The starting design was a nanobody modelled against a bacterial polymerase nucleotidyl transferase domain-containing protein, which it contacted through all three CDR loops.

Target: MANPLLDIPPDHLQIVRYILQKHVPQYEVWAFGSRVKGTTKKYSDLDLCVISDSPLDFSIVGAMADDFSDSDLPWKVDIVDWATTSESFRKIIEHNKVVVQQRQI

Starting nanobody: QVQLVESGGGLVQPGGSLRLSCAASGSTDRRWLMGWYRQAPGKQRELVAHIDYYGGTNYADSVKGRFTISRDNAKNTVYLQMNSLKPEDTAVYYCNEYSKRRRGGSRYLYEFVESWGQGTQVTVSS

Predicted structure:
């Protein structure tokens, strides 16, 4: 199992975790993409996957995305829904991920 | 619907070079990950190289140092420069894309759509 670093300053990661806990506290959430792969540019997006069993409610995702947009984060946060993600892309995500929020029991 | 068209395959002698091109078309928000896979007769399709939107690359160990992937975002095209070709590189090479786009009705929810080209034959033989 890989143990990759998430390329985000600690204060920005605190903002991310706060917003995730506010809107989707019951879901495990993974970061993937350039900020996990070490291919980060200064303003690279943060790609987050919410590990859902069924499609996420648009209103919840919208409210969460509005909080990210209103925050001090200097890059975009894009939300991906695991339930609607293809098996082939799930393998891409799983290969290089960092768990940013644990599923509650 | 994204369409991918490969070109540049052919017959080349060992030690030679080829450059593959893959032109992408169709509506999408971002061509998030583009790449090349290959499949030799009797073998499973395997990753050759990926390049993300920001230019980050990943290569299979068997091609590192010999192959270079690049992309031209203005032309929606990805390239594979193949140098020092070996008979073992003989395969059908497929272009692949994961397209990032907004899931309908949502401003912030995204999905990734997988697309494949039809393939181009590369044969390395004396």
């Amino acid at each position: 199992m890989a143990n990759p670093l998430l390329d985000i300053p600690p204060d920005h990661l605190q903002i991310v975790r706060y917003i995730l806990q506010k809107h989707v506290p019951q879901y495990e959430v993974w970061a993937f993409g350039s900020r996990v792969k070490g291919t980060t540019k200064k303003y690279s997006d943060l790609d987050l996957c919410v590990i859902s069993d069924s499609p996420l409610d648009f209103s919840i995702v919208g409210a969460m995305a509005d909080d990210f947009s209103d925050s001090d984060l200097p890059w975009k946060v894009d939300i991906v829904d695991w339930a609607t993600t293809s098996e082939s892309f799930r393998k891409i995500i799983e290969h290089n991920k960092v768990v940013v929020q644990q599923r509650q029991i | 619907q994204v369409q991918l068209v490969e070109s540049g395959g052919g017959l080349v002698q060992p030690g030679g070079s080829l450059r593959l091109s893959c032109a992408a078309s169709g509506s999408t928000d971002r061509r998030w990950l583009m790449g090349w896979y290959r499949q030799a007769p009797g073998k499973q399709r395997e990753l050759v190289a990926h390049i993300d939107y920001y230019g980050g690359t990943n290569y299979a160990d068997s091609v590192k140092g010999r192959f270079t992937i690049s992309r031209d975002n203005a032309k929606n095209t990805v390239y594979l420069q193949m140098n020092s070709l070996k008979p073992e590189d003989t395969a059908v090479y497929y272009c692949n894309e994961y397209s990032k786009r907004r899931r309908g009705g949502s401003r912030y929810l995204y999905e990734f759509v997988e697309s494949w080209g039809q393939g181009t034959q590369v044969t390395v033989s004396s």

Numbering is sequential along each chain, not by an antibody scheme. In CDR1, R30 paired with target D45, and W32 lay against target F32, G33 and F89 while hydrogen bonding to D47. In CDR2, D52 paired with target K37. CDR3 placed K100 among target D45, D47 and D78, and spread Y98, L109 and F112 over hydrophobic surface. All structures and binding outcomes here were computed, not measured.

After the first step, L109A with Y110R in CDR3, predicted affinity was lower. Alanine could not fill the leucine's place against target F58, V61 and I79, and R110 lacked the tyrosine's backbone hydrogen bond to target I79. Neither replacement was kept.

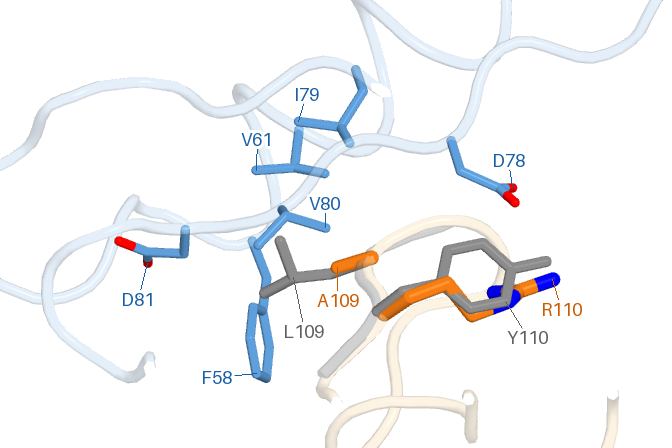
L109A and Y110R near target F58, V61, D78 and I79, with old side chains gray, new ones orange and target residues blue. Dashes in these pictures mark polar contacts in a single prediction; the text follows the consensus of the predictions, so the two can differ.

Carrying Y98F and Y110F, the binder was predicted to bind better and became the parent sequence. F98 stayed against target F89 and I92 and added S88, while F110 preserved the tyrosine's contacts. Shedding hydroxyls may have eased burial of the rings, although the two effects were not separated.

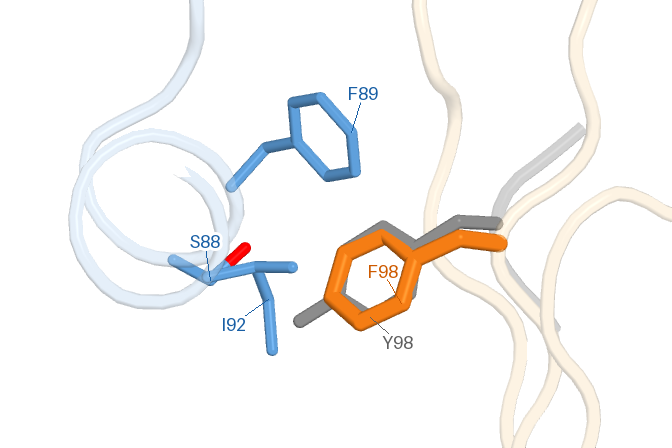
Y98F with target S88, F89 and I92.

For W32H with F98M, computed binding was sharply down. No reliable placement emerged for the binder. Both original rings had touched target F89 and I92, so the pair may have undermined a shared hydrophobic anchor.

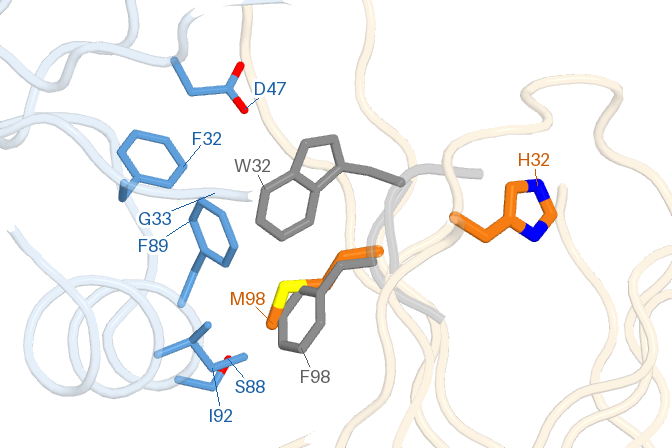
F98M and W32H with target F32, D47, F89 and I92.

Following Y54D, R103D and Y108G, the target was expected to be bound better, and all three entered the parent sequence. In CDR2, D54 hydrogen bonded to target S34, S44 and K41. In CDR3, D103 gave up contact with target T84, while G108 exchanged ring contacts at target G62 and A65 for a backbone hydrogen bond to I79. Binder S106 newly engaged target F58, V61 and G62, suggesting that glycine let the loop settle closer.

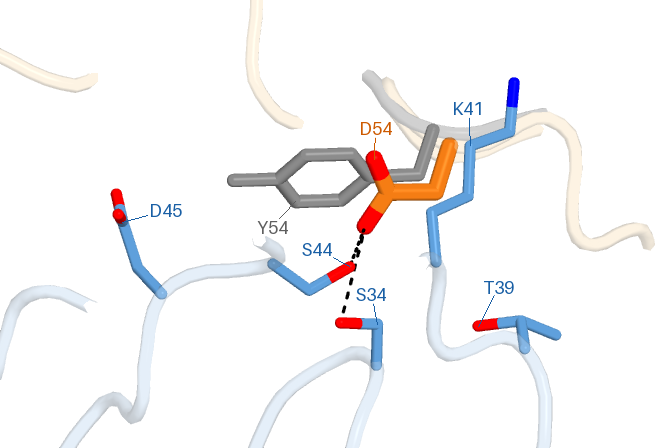
Y54D with target S34, K41 and S44.

D52L, R107E and F112L together were a large predicted loss for binding. Leucine at 52 could not reproduce the salt bridge to target K37 or the hydrogen bond to T39. E107 left the interface, where arginine had paired with target D66. L112 still reached target F89 but no longer F32 or V80.

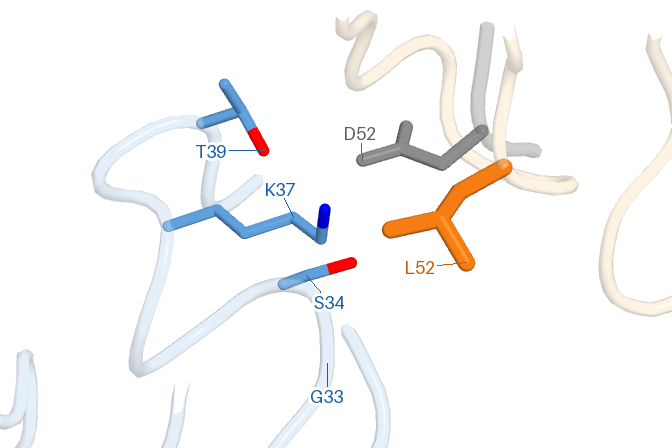
D52L with target G33, S34, K37 and T39.

The next step, F98I with G105F, was modelled as strongly destabilizing for binding. Of the ring's partners, I98 retained only target F89. F105 merely grazed target F58, as glycine had, and neighbouring S106 lost its hydrogen bonds to the target backbone.

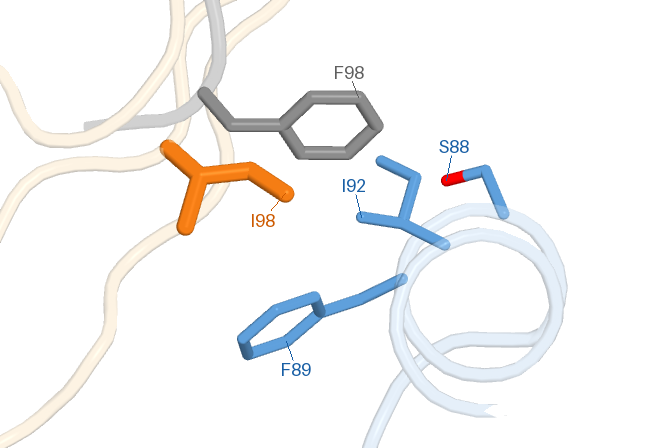
F98I with target S88, F89 and I92.

After W32Y, G56S and F112V, predicted affinity was much lower. Tyrosine at 32, though aromatic, missed target G33 and I92 and lost the hydrogen bond to D47 that tryptophan's ring NH can supply. V112 fell short of target F32, and S56 made no lasting contact.

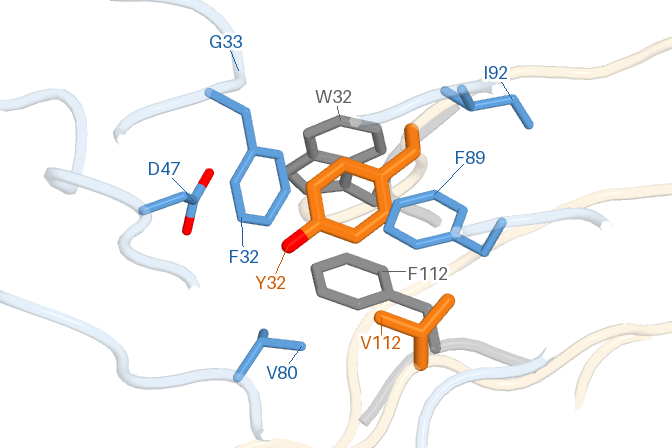
W32Y and F112V with target F32, D47, V80 and F89.

Carrying S106G and F110W, the binder was predicted to bind much like the parent sequence, which was retained. G106 lost the serine's hydrogen bonds to target F58 and G62. W110 kept the backbone bond to target I79 and added a hydrogen bond to D78. The changes may have offset each other, or both mattered little.

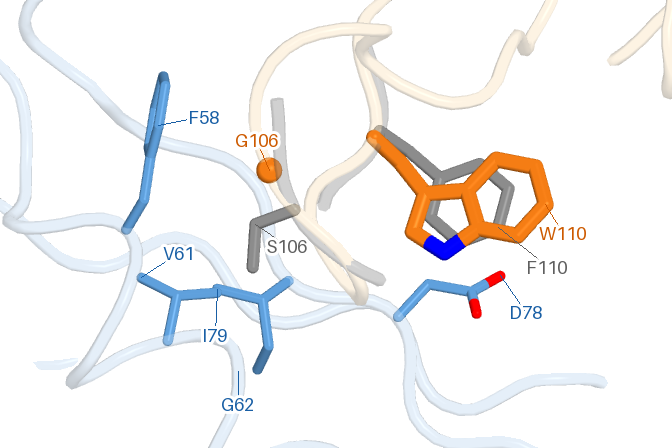
F110W and S106G with target F58, G62, D78 and I79.

For S106A with L109H, computed binding was down. A106 touched target F58 without hydrogen bonding. H109 traded target F58 and V80 for D81, and its polar ring probably suited this hydrophobic patch less well than leucine.

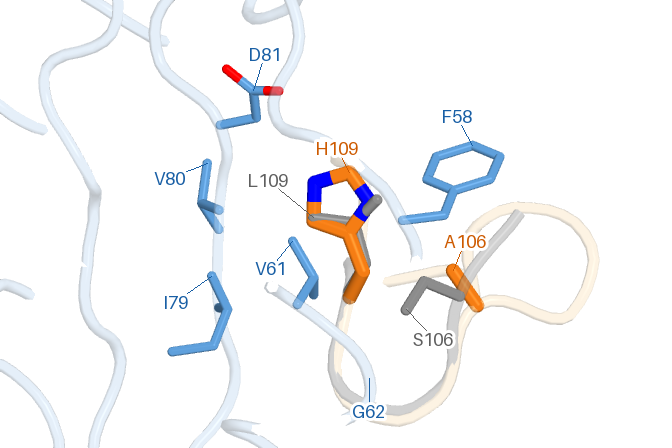
L109H and S106A with target F58, V61, V80 and D81.

Following G56Q, K100D and L109S, the target was expected to be bound far worse. The binder's position became too uncertain to assign contacts. Aspartate at 100 would face the target carboxylates that lysine had bridged, and serine at 109 would remove hydrophobic bulk; either could have contributed.

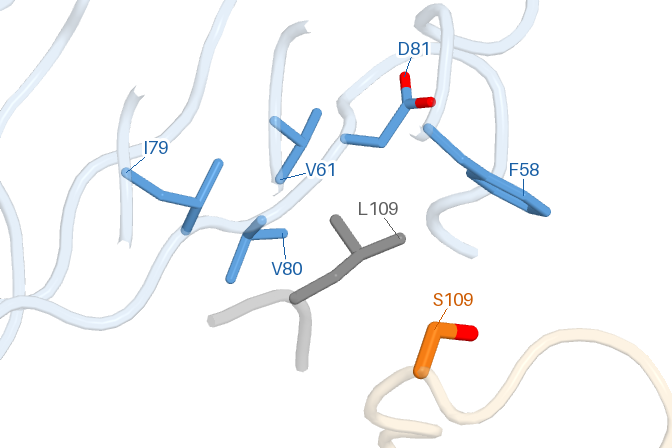
L109S, overlaid on the earlier design's pose, with target F58, V61, I79 and V80.

W32M, R107T and L109A amounted to a large predicted loss. Again, no dependable arrangement of the complex was found. The replacements removed the side chains serving target F32 and D47, target D66, and the patch around target V61, leaving the cause unresolved.

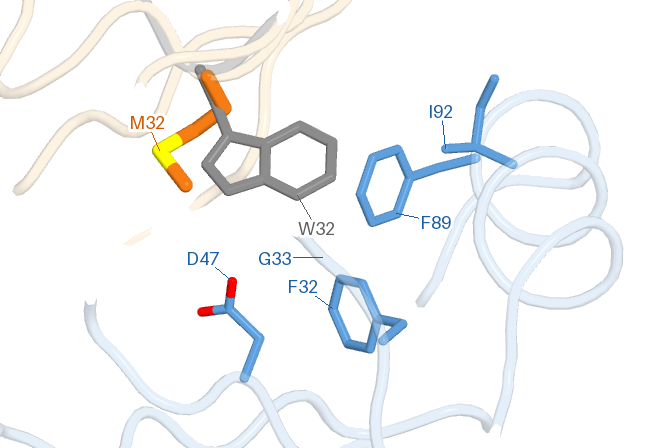
W32M, overlaid on the earlier design's pose, with target F32, D47 and F89.

G56H with F98V was modelled as strongly destabilizing for the complex. In CDR2, H56 gained contacts with target S34, K37, T39 and T40, but binder D52 lost its hydrogen bond to target T39. V98, like isoleucine, reached only target F89, consistent with a need for a broader side chain there.

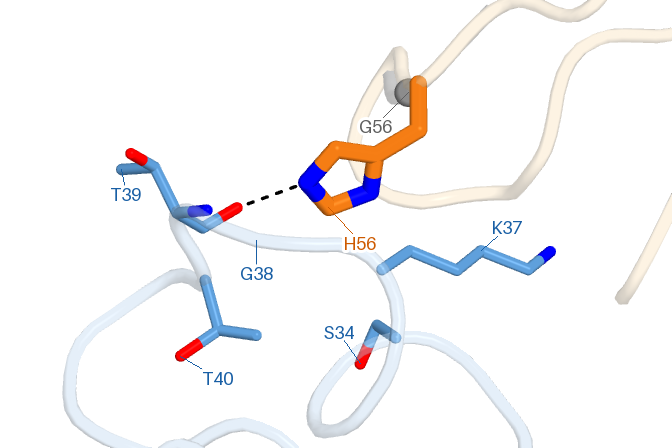
G56H with target S34, K37, T39 and T40.

After R30H and W32L in CDR1, predicted affinity was far lower. H30 did not maintain the salt bridge to target D45, and L32 touched only target F89. Binder D52 and D54 also lost hydrogen bonds, suggesting that CDR1 helped to position CDR2.

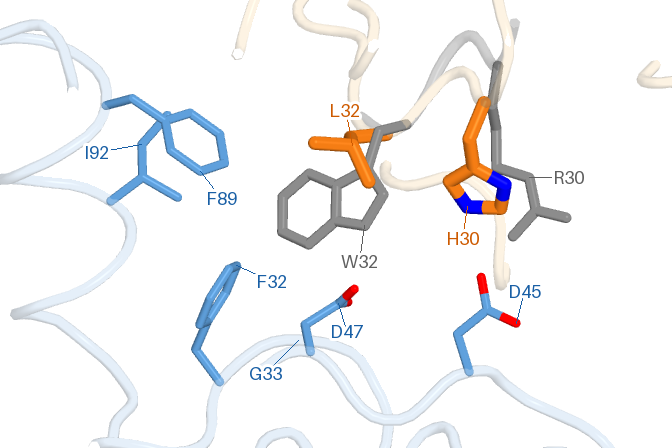
W32L and R30H with target F32, D45, D47 and F89.

Carrying F98Y, R107V and L109V, the binder was predicted to bind much worse than the parent sequence. Y98 still covered target F89 and I92 and hydrogen bonded to S88. However, V107 could not pair with target D66, V109 retained only target V61, and S106 lost its hydrogen bonds, pointing to a loosened CDR3 tip.

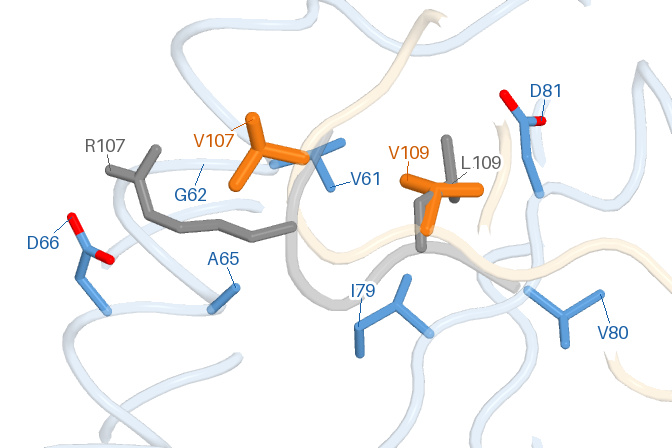
L109V and R107V with target V61, D66, I79 and V80.

For D54T, G56Q and F98S, computed binding was steeply down. T54 touched target K41 without the aspartate's hydrogen bonds. Q56 lay against target K37, whose salt bridge to binder D52 disappeared, perhaps through crowding. The small, polar S98 only brushed target F89.

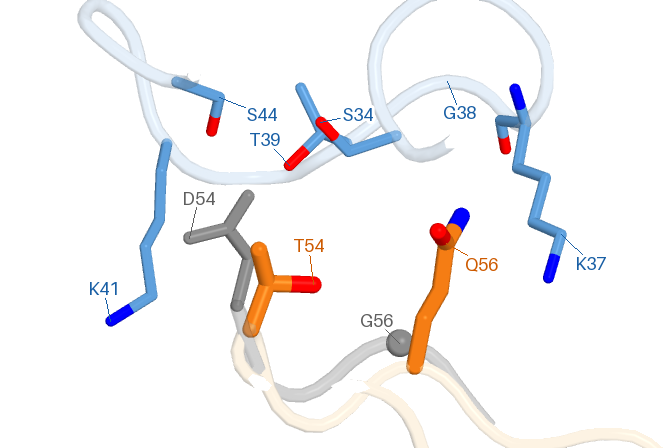
D54T and G56Q with target S34, K37, K41 and S44.

Following D54E and R107D, the target was expected to be bound about as well as by the parent sequence, which stayed unchanged. E54 preserved hydrogen bonds to target K41 and S44. D107 forfeited the salt bridge to target D66, so that pairing appeared dispensable and was unlikely by itself to explain the earlier losses involving position 107.

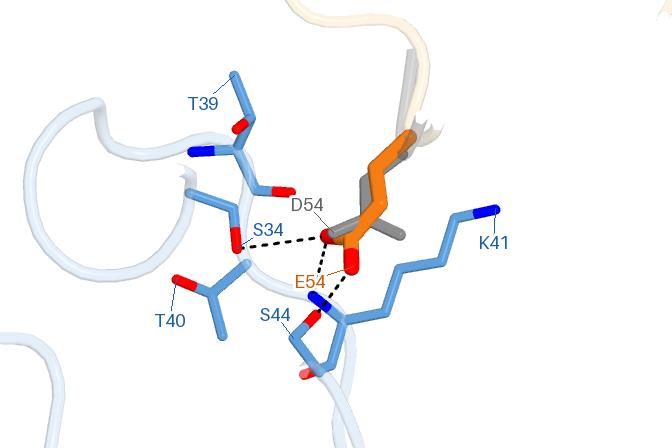
D54E with target S34, K41 and S44.

D52Q, F98Y and F110L were a large predicted loss for binding. Neutral Q52 hydrogen bonded to target S34 instead of engaging K37 and T39. Y98 again hydrogen bonded to target S88, and L110 kept the phenylalanine's contacts, while S106 lost its hydrogen bonds. The missing charge at 52 was a plausible cause but was not isolated.

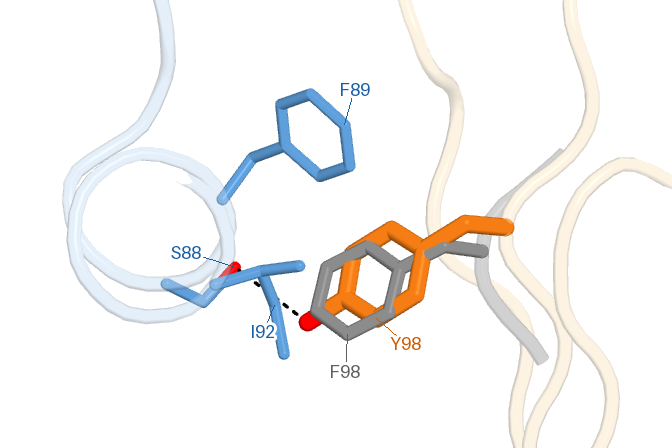
F98Y with target S88, F89 and I92.

D54Y with S99R was modelled as stabilizing for binding, and both were kept. The restored tyrosine rested against target K41 and S44 without the aspartate's hydrogen bonds, while CDR3 position 99 made no persistent target contact before or after. The contacts did not explain the gain.

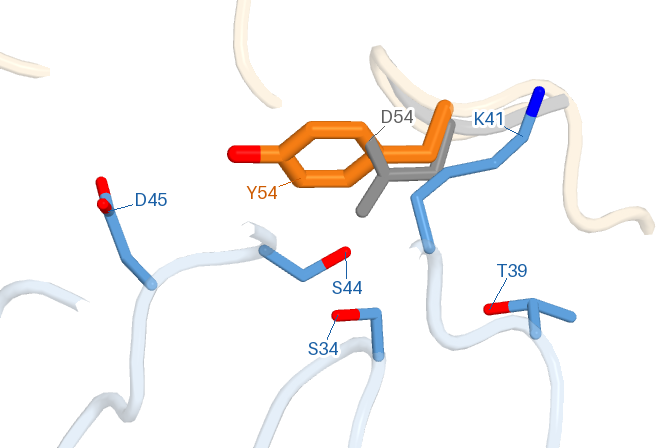
D54Y with target S34, K41 and S44.

This design was the best overall and was predicted to bind far better than the start, with a confidently modelled interface. Its net replacements were Y98F, S99R, R103D, Y108G and Y110F, all in CDR3.

Final nanobody: QVQLVESGGGLVQPGGSLRLSCAASGSTDRRWLMGWYRQAPGKQRELVAHIDYYGGTNYADSVKGRFTISRDNAKNTVYLQMNSLKPEDTAVYYCNEFRKRRDGGSRGLFEFVESWGQGTQVTVSS

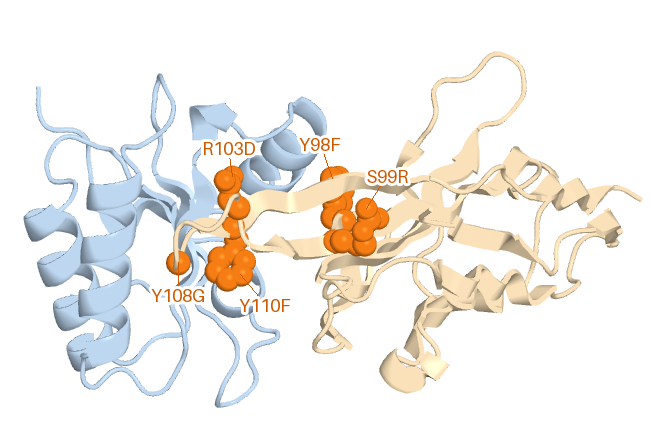
The final complex, with the target pale blue, the binder pale orange and side chains differing from the start as orange spheres.

For this target, the predictions favored large aromatic side chains around target F32 and F89, supplied by W32, F98 and F112, with W32 also hydrogen bonding to target D47. They favored leucine at 109 against target F58, V61 and I79, and backbone hydrogen bonds to target I79 from G108 and an aromatic residue at 110. The favored charges were complementary: R30 and K100 facing the target's acidic cluster of D45, D47 and D78, and D52 facing target K37. Position 54 accepted tyrosine or an acidic residue, and the polar contacts of S106 and R107 seemed optional. The changes to avoid were smaller side chains at 32, 98, 109 or 112, loss of the charges at 30, 52 or 100, and probably added bulk at G56. Because every step combined replacements, these preferences remain inferences about individual positions.